The target is an Lrp/AsnC ligand binding domain-containing protein from an unclassified Bartonella, and the sequence used here may be just one domain of it. The binding site is mostly helical, with a neighbouring loop and the edge of a strand.

Target sequence: MKPIFMQLQCVPGKTYEVADMLYTREIVSELYSTSGEFDLLLKIYVAEDKDIGKFLSENVLDIPGIVRSLTTMTFTAF

The binder is a 119-residue nanobody, which starts as: QVQLVESGGGLVQAGGSLRLSCAASGYPLSDYTVGWYRQAPGKERELVAGILWSSGTTYYADSVKGRFTISRDNAKNTVYLQMNSLKPEDTAVYYCAAHKLGYRRERYWGQGTQVTVSS

The predicted pose of the binder on its target:
């Protein structure tokens, strides 16, 4: 099972609320606040037989307070 | 260390209502995000409803929206799950859990309370 990374930009003042919901849903293996264009960095494992786009839409992107996201798929771990 | 005790489970007919309680000792629940989770036999635990520490915002799984309501009574140090219009598929052990974000990530679980909805 390979990780997926997401970066989230949040509505100003909503970053902790978004982070709290992600943690409450038990879906992130790692979660960090970040500087730059994005506010949060997530590491998520999705079962290989699941539709990744649907999973992310239903479990991450439906959280109020997210402005935009960037998803990075991984292929080979070194 | 937070100790959580669930109560209010039982057997109820489809269409009925139950109110679950999650009472805490040790620390005030107002300092924690509280979630209600459920686990049916042979299934993975799922989040049903939550109330966030950071804002007091509530969350509900799609399967329970409009039927379940989470609320907090800080004077009693208790979080409730009001469950209306119960269906057989709501049958599960219901757990409350409390957690904080931060470098000292803590999550505490109750023992669970059985809810059985008969048709």

Numbering runs sequentially along each chain, without an antibody scheme. The nanobody's three CDR loops and part of its framework meet the target from Glu17 to Glu26, where charged side chains mix with the greasier Met21 and Tyr23. Every structure and outcome here is a computed prediction, untested by experiment.

## Round 1: Positions 53 and 106

Problem: Binder Trp53 in CDR2 only grazes target Asp20, and Glu106 in CDR3 has no lasting contact. What happens with Trp53 to Val and Glu106 to Arg?

Solution: The pair is predicted to bind better and becomes the best design so far. Val53 still grazes Asp20, while Arg106 brushes target Tyr23. Trading negative charge for positive may suit this acidic site, but neither mutation is tested alone.

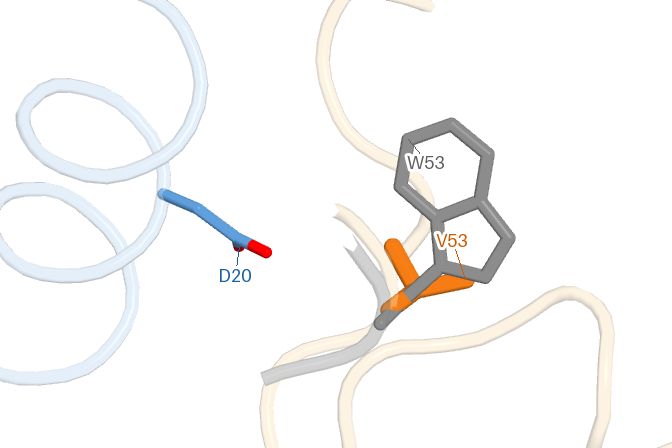
Trp53 to Val near target Asp20, with the old side chain gray, the new one orange and target residues blue. Dashes in these pictures mark polar contacts in a single prediction; some don't hold up in repeat predictions, and the text doesn't count them.

## Round 2: Positions 52 and 107

Problem: Binder Leu52 in CDR2 rests against target Glu17, Asp20 and Met21. Arg107 in CDR3 lies against Tyr23 and Glu26, hydrogen bonding to the former's backbone and forming a salt bridge with the latter. How do Leu52 to Glu and Arg107 to Leu fare?

Solution: By the model, this variant is far less likely to bind, and it cannot be placed reliably on the target. Glu52 would bring negative charge near two acids, and leucine cannot make arginine's polar bonds. Either could be responsible.

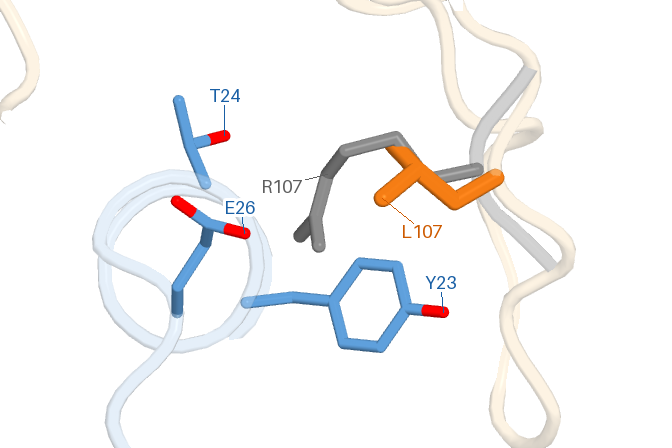
Arg107 to Leu, laid onto the earlier design's pose, with target Tyr23, Thr24 and Glu26.

## Round 3: Position 59

Problem: Binder Tyr59 in CDR2 leans on target Met21. What does Tyr59 to Gln do?

Solution: The modelled interaction gets much stronger, and Gln59 is carried forward. It keeps the Met21 contact and adds hydrogen bonds to that residue's backbone and to target Arg25. A flexible amide, able to both donate and accept, probably reaches partners that the rigid ring cannot. Elsewhere, binder Thr57 settles against Met21, and Arg105 eases off Tyr23.

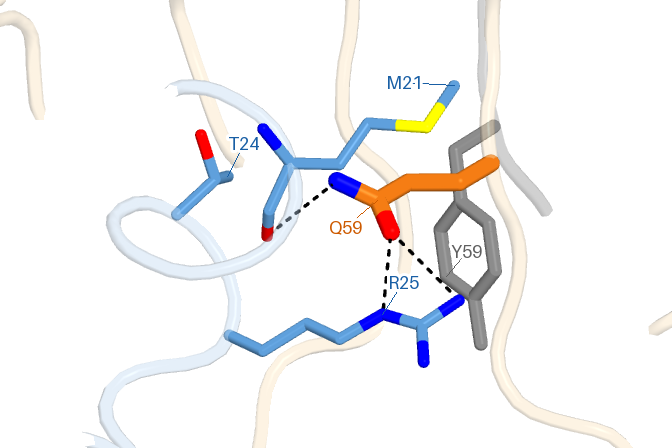
Tyr59 to Gln beside target Met21, Thr24 and Arg25.

## Round 4: Position 101

Problem: Binder Leu101 in CDR3 nestles among target Ala19, Asp20 and Tyr23. What follows from Leu101 to Tyr?

Solution: Predicted binding is much worse. Tyr101 gives up those partners for target Tyr16, and a renewed contact between binder Arg105 and Tyr23 does not compensate. The ring seems too long for the spot leucine fills.

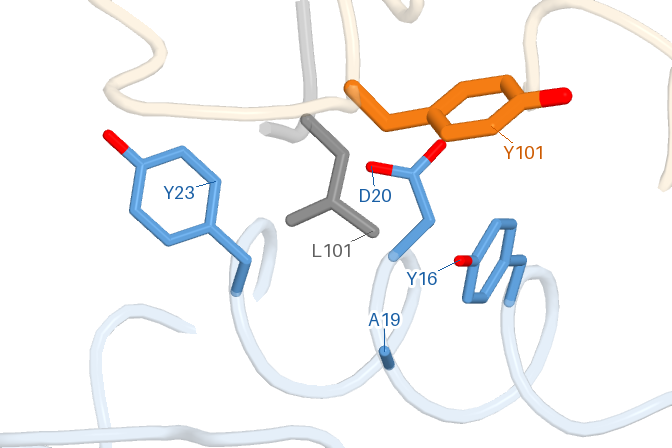
Leu101 to Tyr with target Tyr16, Ala19, Asp20 and Tyr23.

## Round 5: Position 29

Problem: Binder Leu29 in CDR1 has no regular partner on the target. Does Leu29 to Ile matter?

Solution: The prediction hardly moves, and Leu29 stays. Isoleucine also sits clear of the target, so the interface probably sees little of this conservative swap.

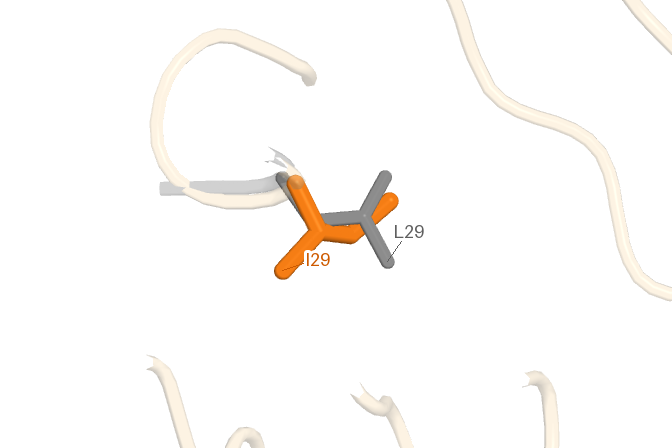
Leu29 to Ile, with no target residue close enough to draw.

## Round 6: Positions 105 and 106

Problem: In CDR3, the backbone of binder Arg105 hydrogen bonds to target Tyr23, which Arg106 only brushes. What about Arg105 to His with Arg106 to Leu?

Solution: The variant is predicted to bind about as well and is not kept. His105 retains the backbone bond and lies against Tyr23, while Leu106 remains peripheral. Neither positive charge appears essential.

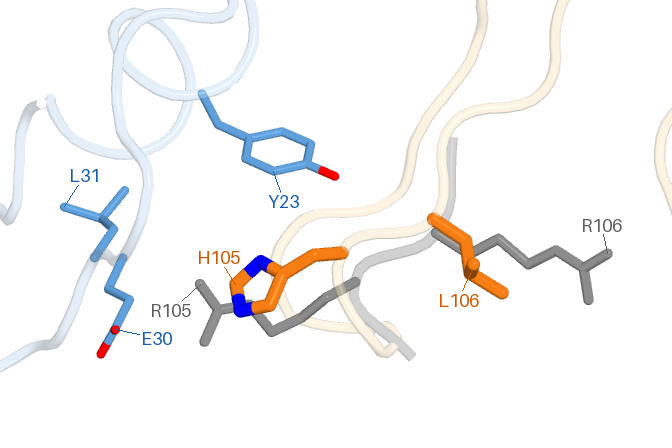
Arg105 to His and Arg106 to Leu near target Tyr23, Glu30 and Leu31.

## Round 7: Position 57

Problem: Binder Thr57 in CDR2 sits against target Met21. What is the effect of Thr57 to Ser?

Solution: The modelled interaction is essentially unchanged, so Thr57 remains. Lacking threonine's methyl group, Ser57 only skims Glu17 and Met21, and binder Arg107 fits less closely against Glu26. These close contacts apparently contribute little.

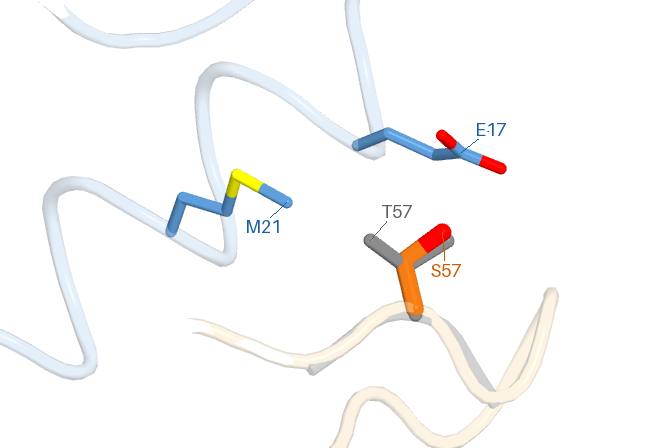
Thr57 to Ser beside target Glu17 and Met21.

## Round 8: Positions 54 and 100

Problem: Binder Ser54 in CDR2 lightly touches target Glu17, and Lys100 in CDR3 makes no persistent contact. How does the design respond to Ser54 to Asn and Lys100 to Ile?

Solution: It is more likely to bind, by the model, and both mutations join the best design so far. Neither new residue holds on to the target, and binder Thr57 draws back from Met21. The contacts do not explain the gain.

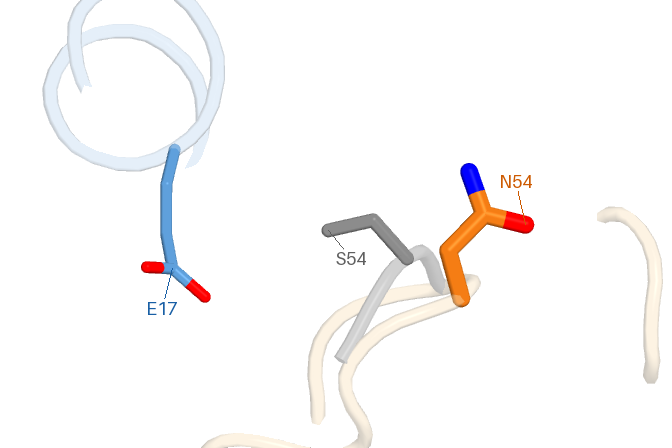
Ser54 to Asn near target Glu17.

## Round 9: Positions 31 and 59

Problem: Binder Asp31 in CDR1 stays off the target, while Gln59 touches Met21 and hydrogen bonds to its backbone and to Arg25. What comes of Asp31 to Thr with Gln59 to Tyr?

Solution: The modelled interaction weakens sharply. Thr31 also stays off the target, and Tyr59 rests against Met21 and Arg25 without the hydrogen bonds. Their loss is the likelier cause, though Thr31 may contribute.

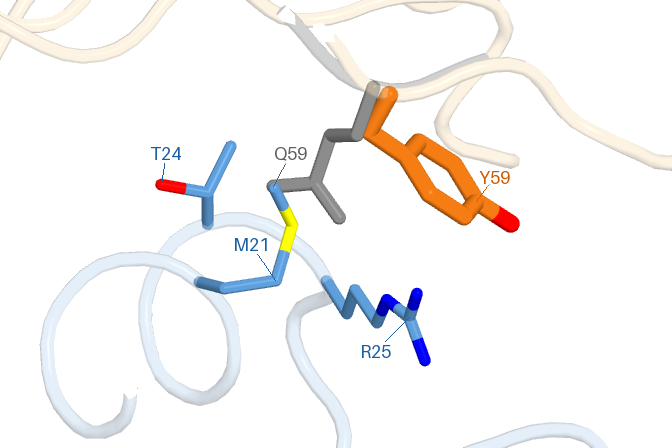
Gln59 to Tyr with target Met21, Thr24 and Arg25.

## Round 10: Positions 52 and 57

Problem: Binder Leu52 spans target Glu17, Asp20 and Met21, and Thr57 now hydrogen bonds to Glu17. What do Leu52 to Phe and Thr57 to Tyr bring?

Solution: This pair is predicted to bind worse. Phe52 keeps Asp20 and Met21, Tyr57 reaches Met21 and target Pro64, and binder Leu101 picks up Tyr16. Both new rings lose hold of Glu17, however, so their combined bulk may fit this part of the helix poorly.

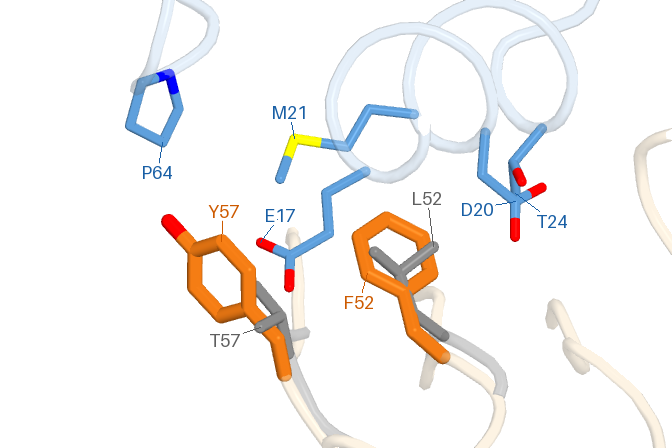
Leu52 to Phe and Thr57 to Tyr with target Glu17, Asp20, Met21, Thr24 and Pro64.

## Round 11: Position 50

Problem: Binder Gly50 in CDR2 has no side chain and no consistent target contact. What does Gly50 to Ala change?

Solution: The model makes binding less likely. Ala50 just reaches target Thr24 and binder Thr57 regains Met21, but hydrogen bonds vanish from binder Ser55 to Glu17, from Gln59 to the Met21 backbone, and from the Arg106 backbone to Tyr23. Even a methyl group here may nudge the helix out of position.

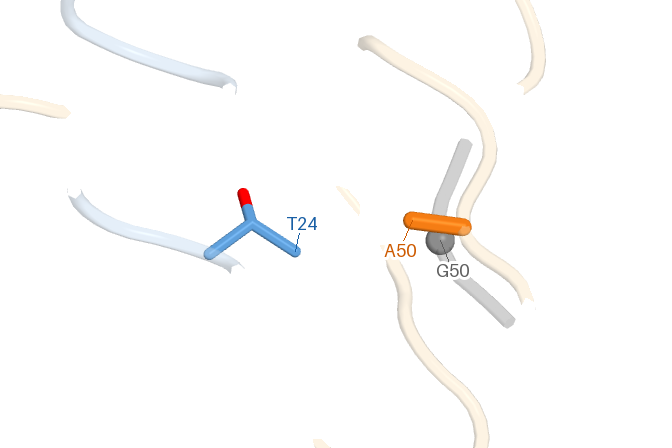
Gly50 to Ala near target Thr24.

## Round 12: Positions 99 and 105

Problem: Binder His99 in CDR3 hydrogen bonds to target Asp20 and presses against Tyr23 and Thr24. Arg105 skims Tyr23 and Tyr32. Where do His99 to Asn and Arg105 to Ile lead?

Solution: Predicted binding drops steeply. Asn99 keeps the Asp20 bond and the Tyr23 contact but loses Thr24, while Ile105 lies against Tyr23. The smaller asparagine may leave a gap, although the two effects cannot be separated.

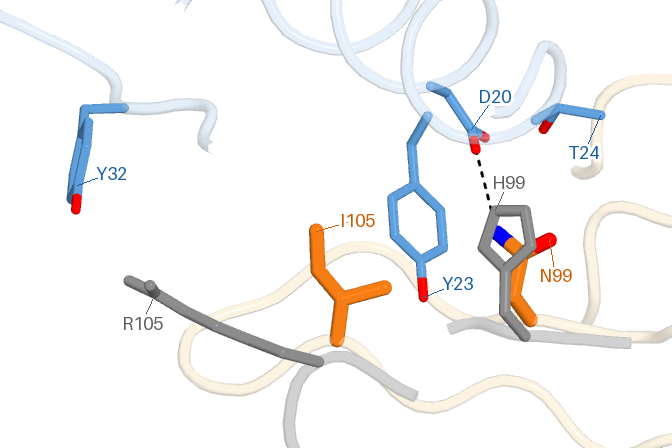
His99 to Asn and Arg105 to Ile with target Asp20, Tyr23, Thr24 and Tyr32.

## Round 13: Position 59

Problem: Binder Gln59 sits against target Met21, hydrogen bonded to its backbone and to Arg25. What does Gln59 to Tyr do on its own?

Solution: The modelled interaction gets weaker. Tyr59 again touches both residues without bonding to them, which supports the value of the amide. The drop is smaller than in round 9, hinting that Thr31 carried a cost there.

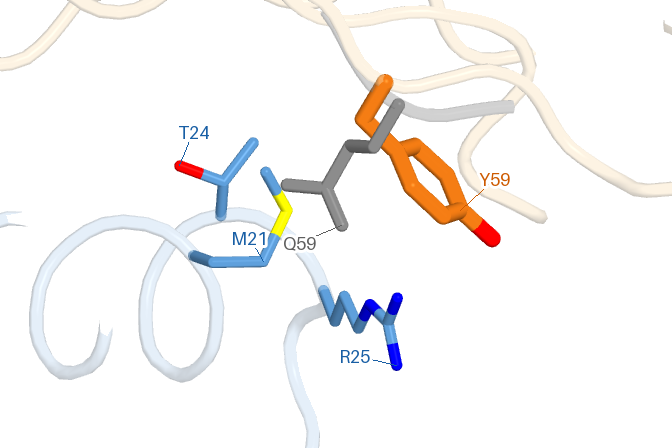
Gln59 to Tyr beside target Met21, Thr24 and Arg25.

## Round 14: Position 99

Problem: The ring of binder His99 contacts target Tyr23 and Thr24 and hydrogen bonds to Asp20. How does His99 to Phe compare?

Solution: It is predicted to bind far worse. Phe99 touches the same residues but cannot bond to Asp20, and binder Arg107 loses its salt bridge with Glu26. Together with round 12, this suggests the position needs both histidine's shape and its polarity.

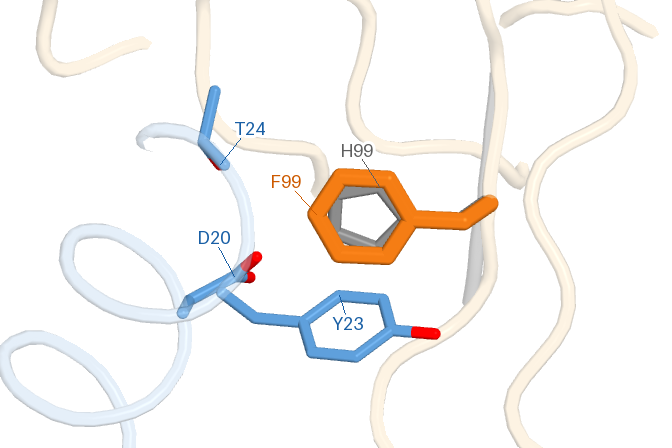
His99 to Phe with target Asp20, Tyr23 and Thr24.

## Round 15: Positions 59 and 99

Problem: Binder Gln59 bonds to target Met21 and Arg25, and His99 to Asp20. What happens when Gln59 to Tyr and His99 to Phe are combined?

Solution: Binding becomes much less likely, by the model, which finds no convincing arrangement for the complex. Each mutation removed hydrogen bonds alone, and together they probably leave too little to orient the helix.

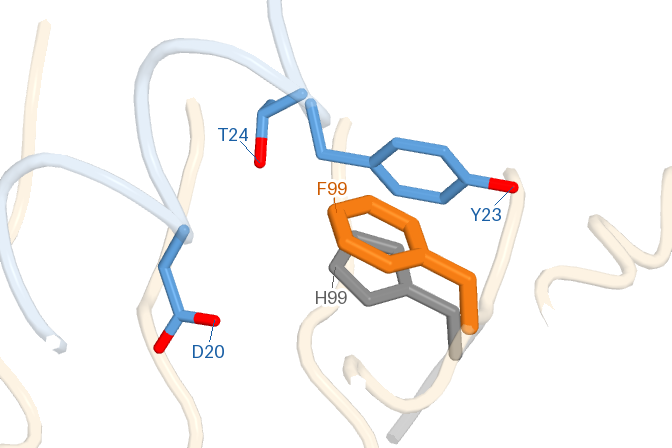
His99 to Phe near target Asp20, Tyr23 and Thr24.

## Round 16: Positions 33 and 106

Problem: Binder Thr33 in CDR1 sits against target Asp20 and hydrogen bonds to it, while the Arg106 backbone bonds to Tyr23. What results from Thr33 to Tyr and Arg106 to Tyr?

Solution: The variant is predicted to bind much worse, and its placement is too uncertain to read contacts from. Position 106 accepted leucine in round 6, so crowding by Tyr33 is the stronger suspect, though it is not tested alone.

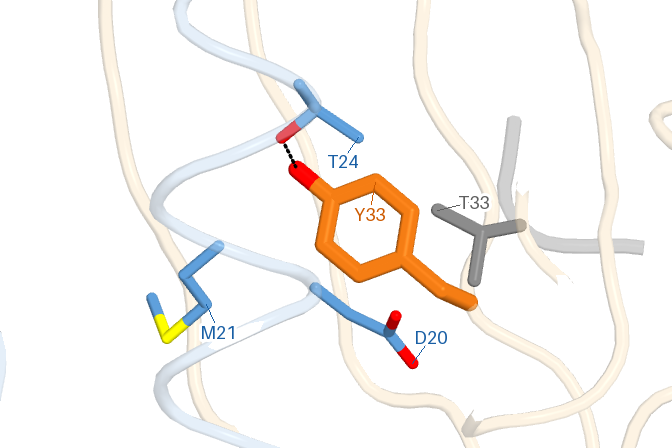
Thr33 to Tyr with target Asp20, Met21 and Thr24.

## Round 17: Position 105

Problem: Binder Arg105 has only glancing contact with target Tyr23 and Tyr32. What does Arg105 to Gln do?

Solution: The modelled interaction holds about level, and Arg105 stays. Gln105 lies closer against Tyr23, while binder Arg106 loses its backbone bond to that residue. The two changes may offset each other.

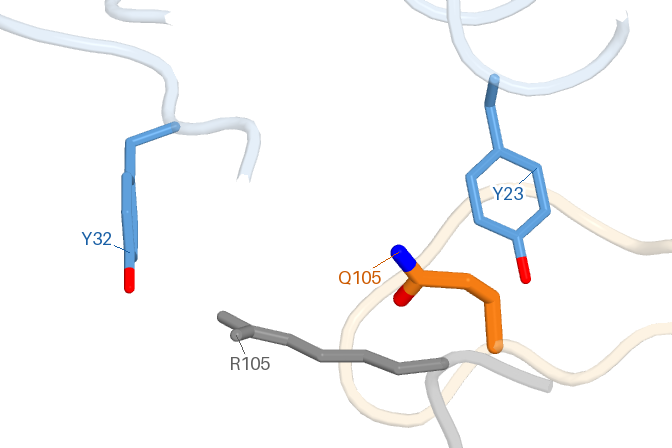
Arg105 to Gln near target Tyr23 and Tyr32.

## What this target wants

The best design overall comes from round 8 and carries Trp53 to Val, Ser54 to Asn, Tyr59 to Gln, Lys100 to Ile and Glu106 to Arg. It is predicted to bind far better than the start, with a confidently modelled interface.

Final sequence: QVQLVESGGGLVQAGGSLRLSCAASGYPLSDYTVGWYRQAPGKERELVAGILVNSGTTQYADSVKGRFTISRDNAKNTVYLQMNSLKPEDTAVYYCAAHILGYRRRRYWGQGTQVTVSS

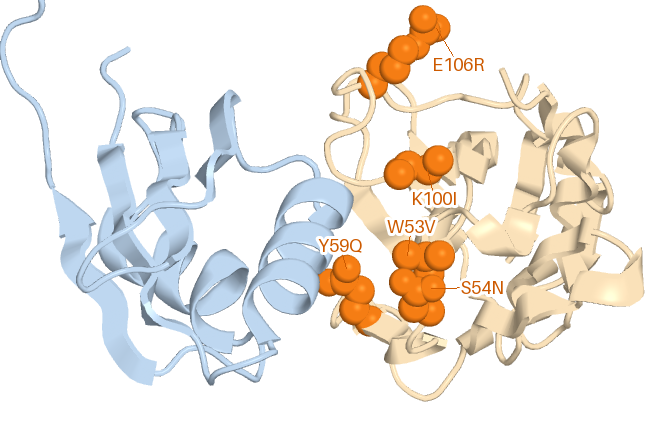
The final complex, with the target pale blue, the binder pale orange and the side chains that differ from the start as orange spheres.

The predictions favor well-fitted hydrogen bonding partners along the target helix. The clearest cases are binder Gln59, whose amide engages the Met21 backbone and Arg25, and His99, which bonds to Asp20 while covering Tyr23 and Thr24. Small hydroxyl side chains complete the pattern, with binder Thr33 at Asp20, and Ser55 and Thr57 at Glu17.

Leucines at binder positions 52 and 101 supply compact nonpolar contact, and Gly50 appears to leave needed room. Target Glu26 is met by positive charge from binder Arg107 and framework Arg45. Framework Tyr37, Leu47 and Trp109 also line this end of the site, though no round varies the framework. Binder position 29 tolerates isoleucine, 57 serine, and 105 histidine or glutamine.

The predictions discourage tyrosine at binder positions 59 and 101, phenylalanine at 99, and even alanine at 50. On the weaker evidence of paired mutations, they also argue against large rings at 33, 52 and 57, an acid at 52, a smaller residue at 99, and giving up the arginine at 107.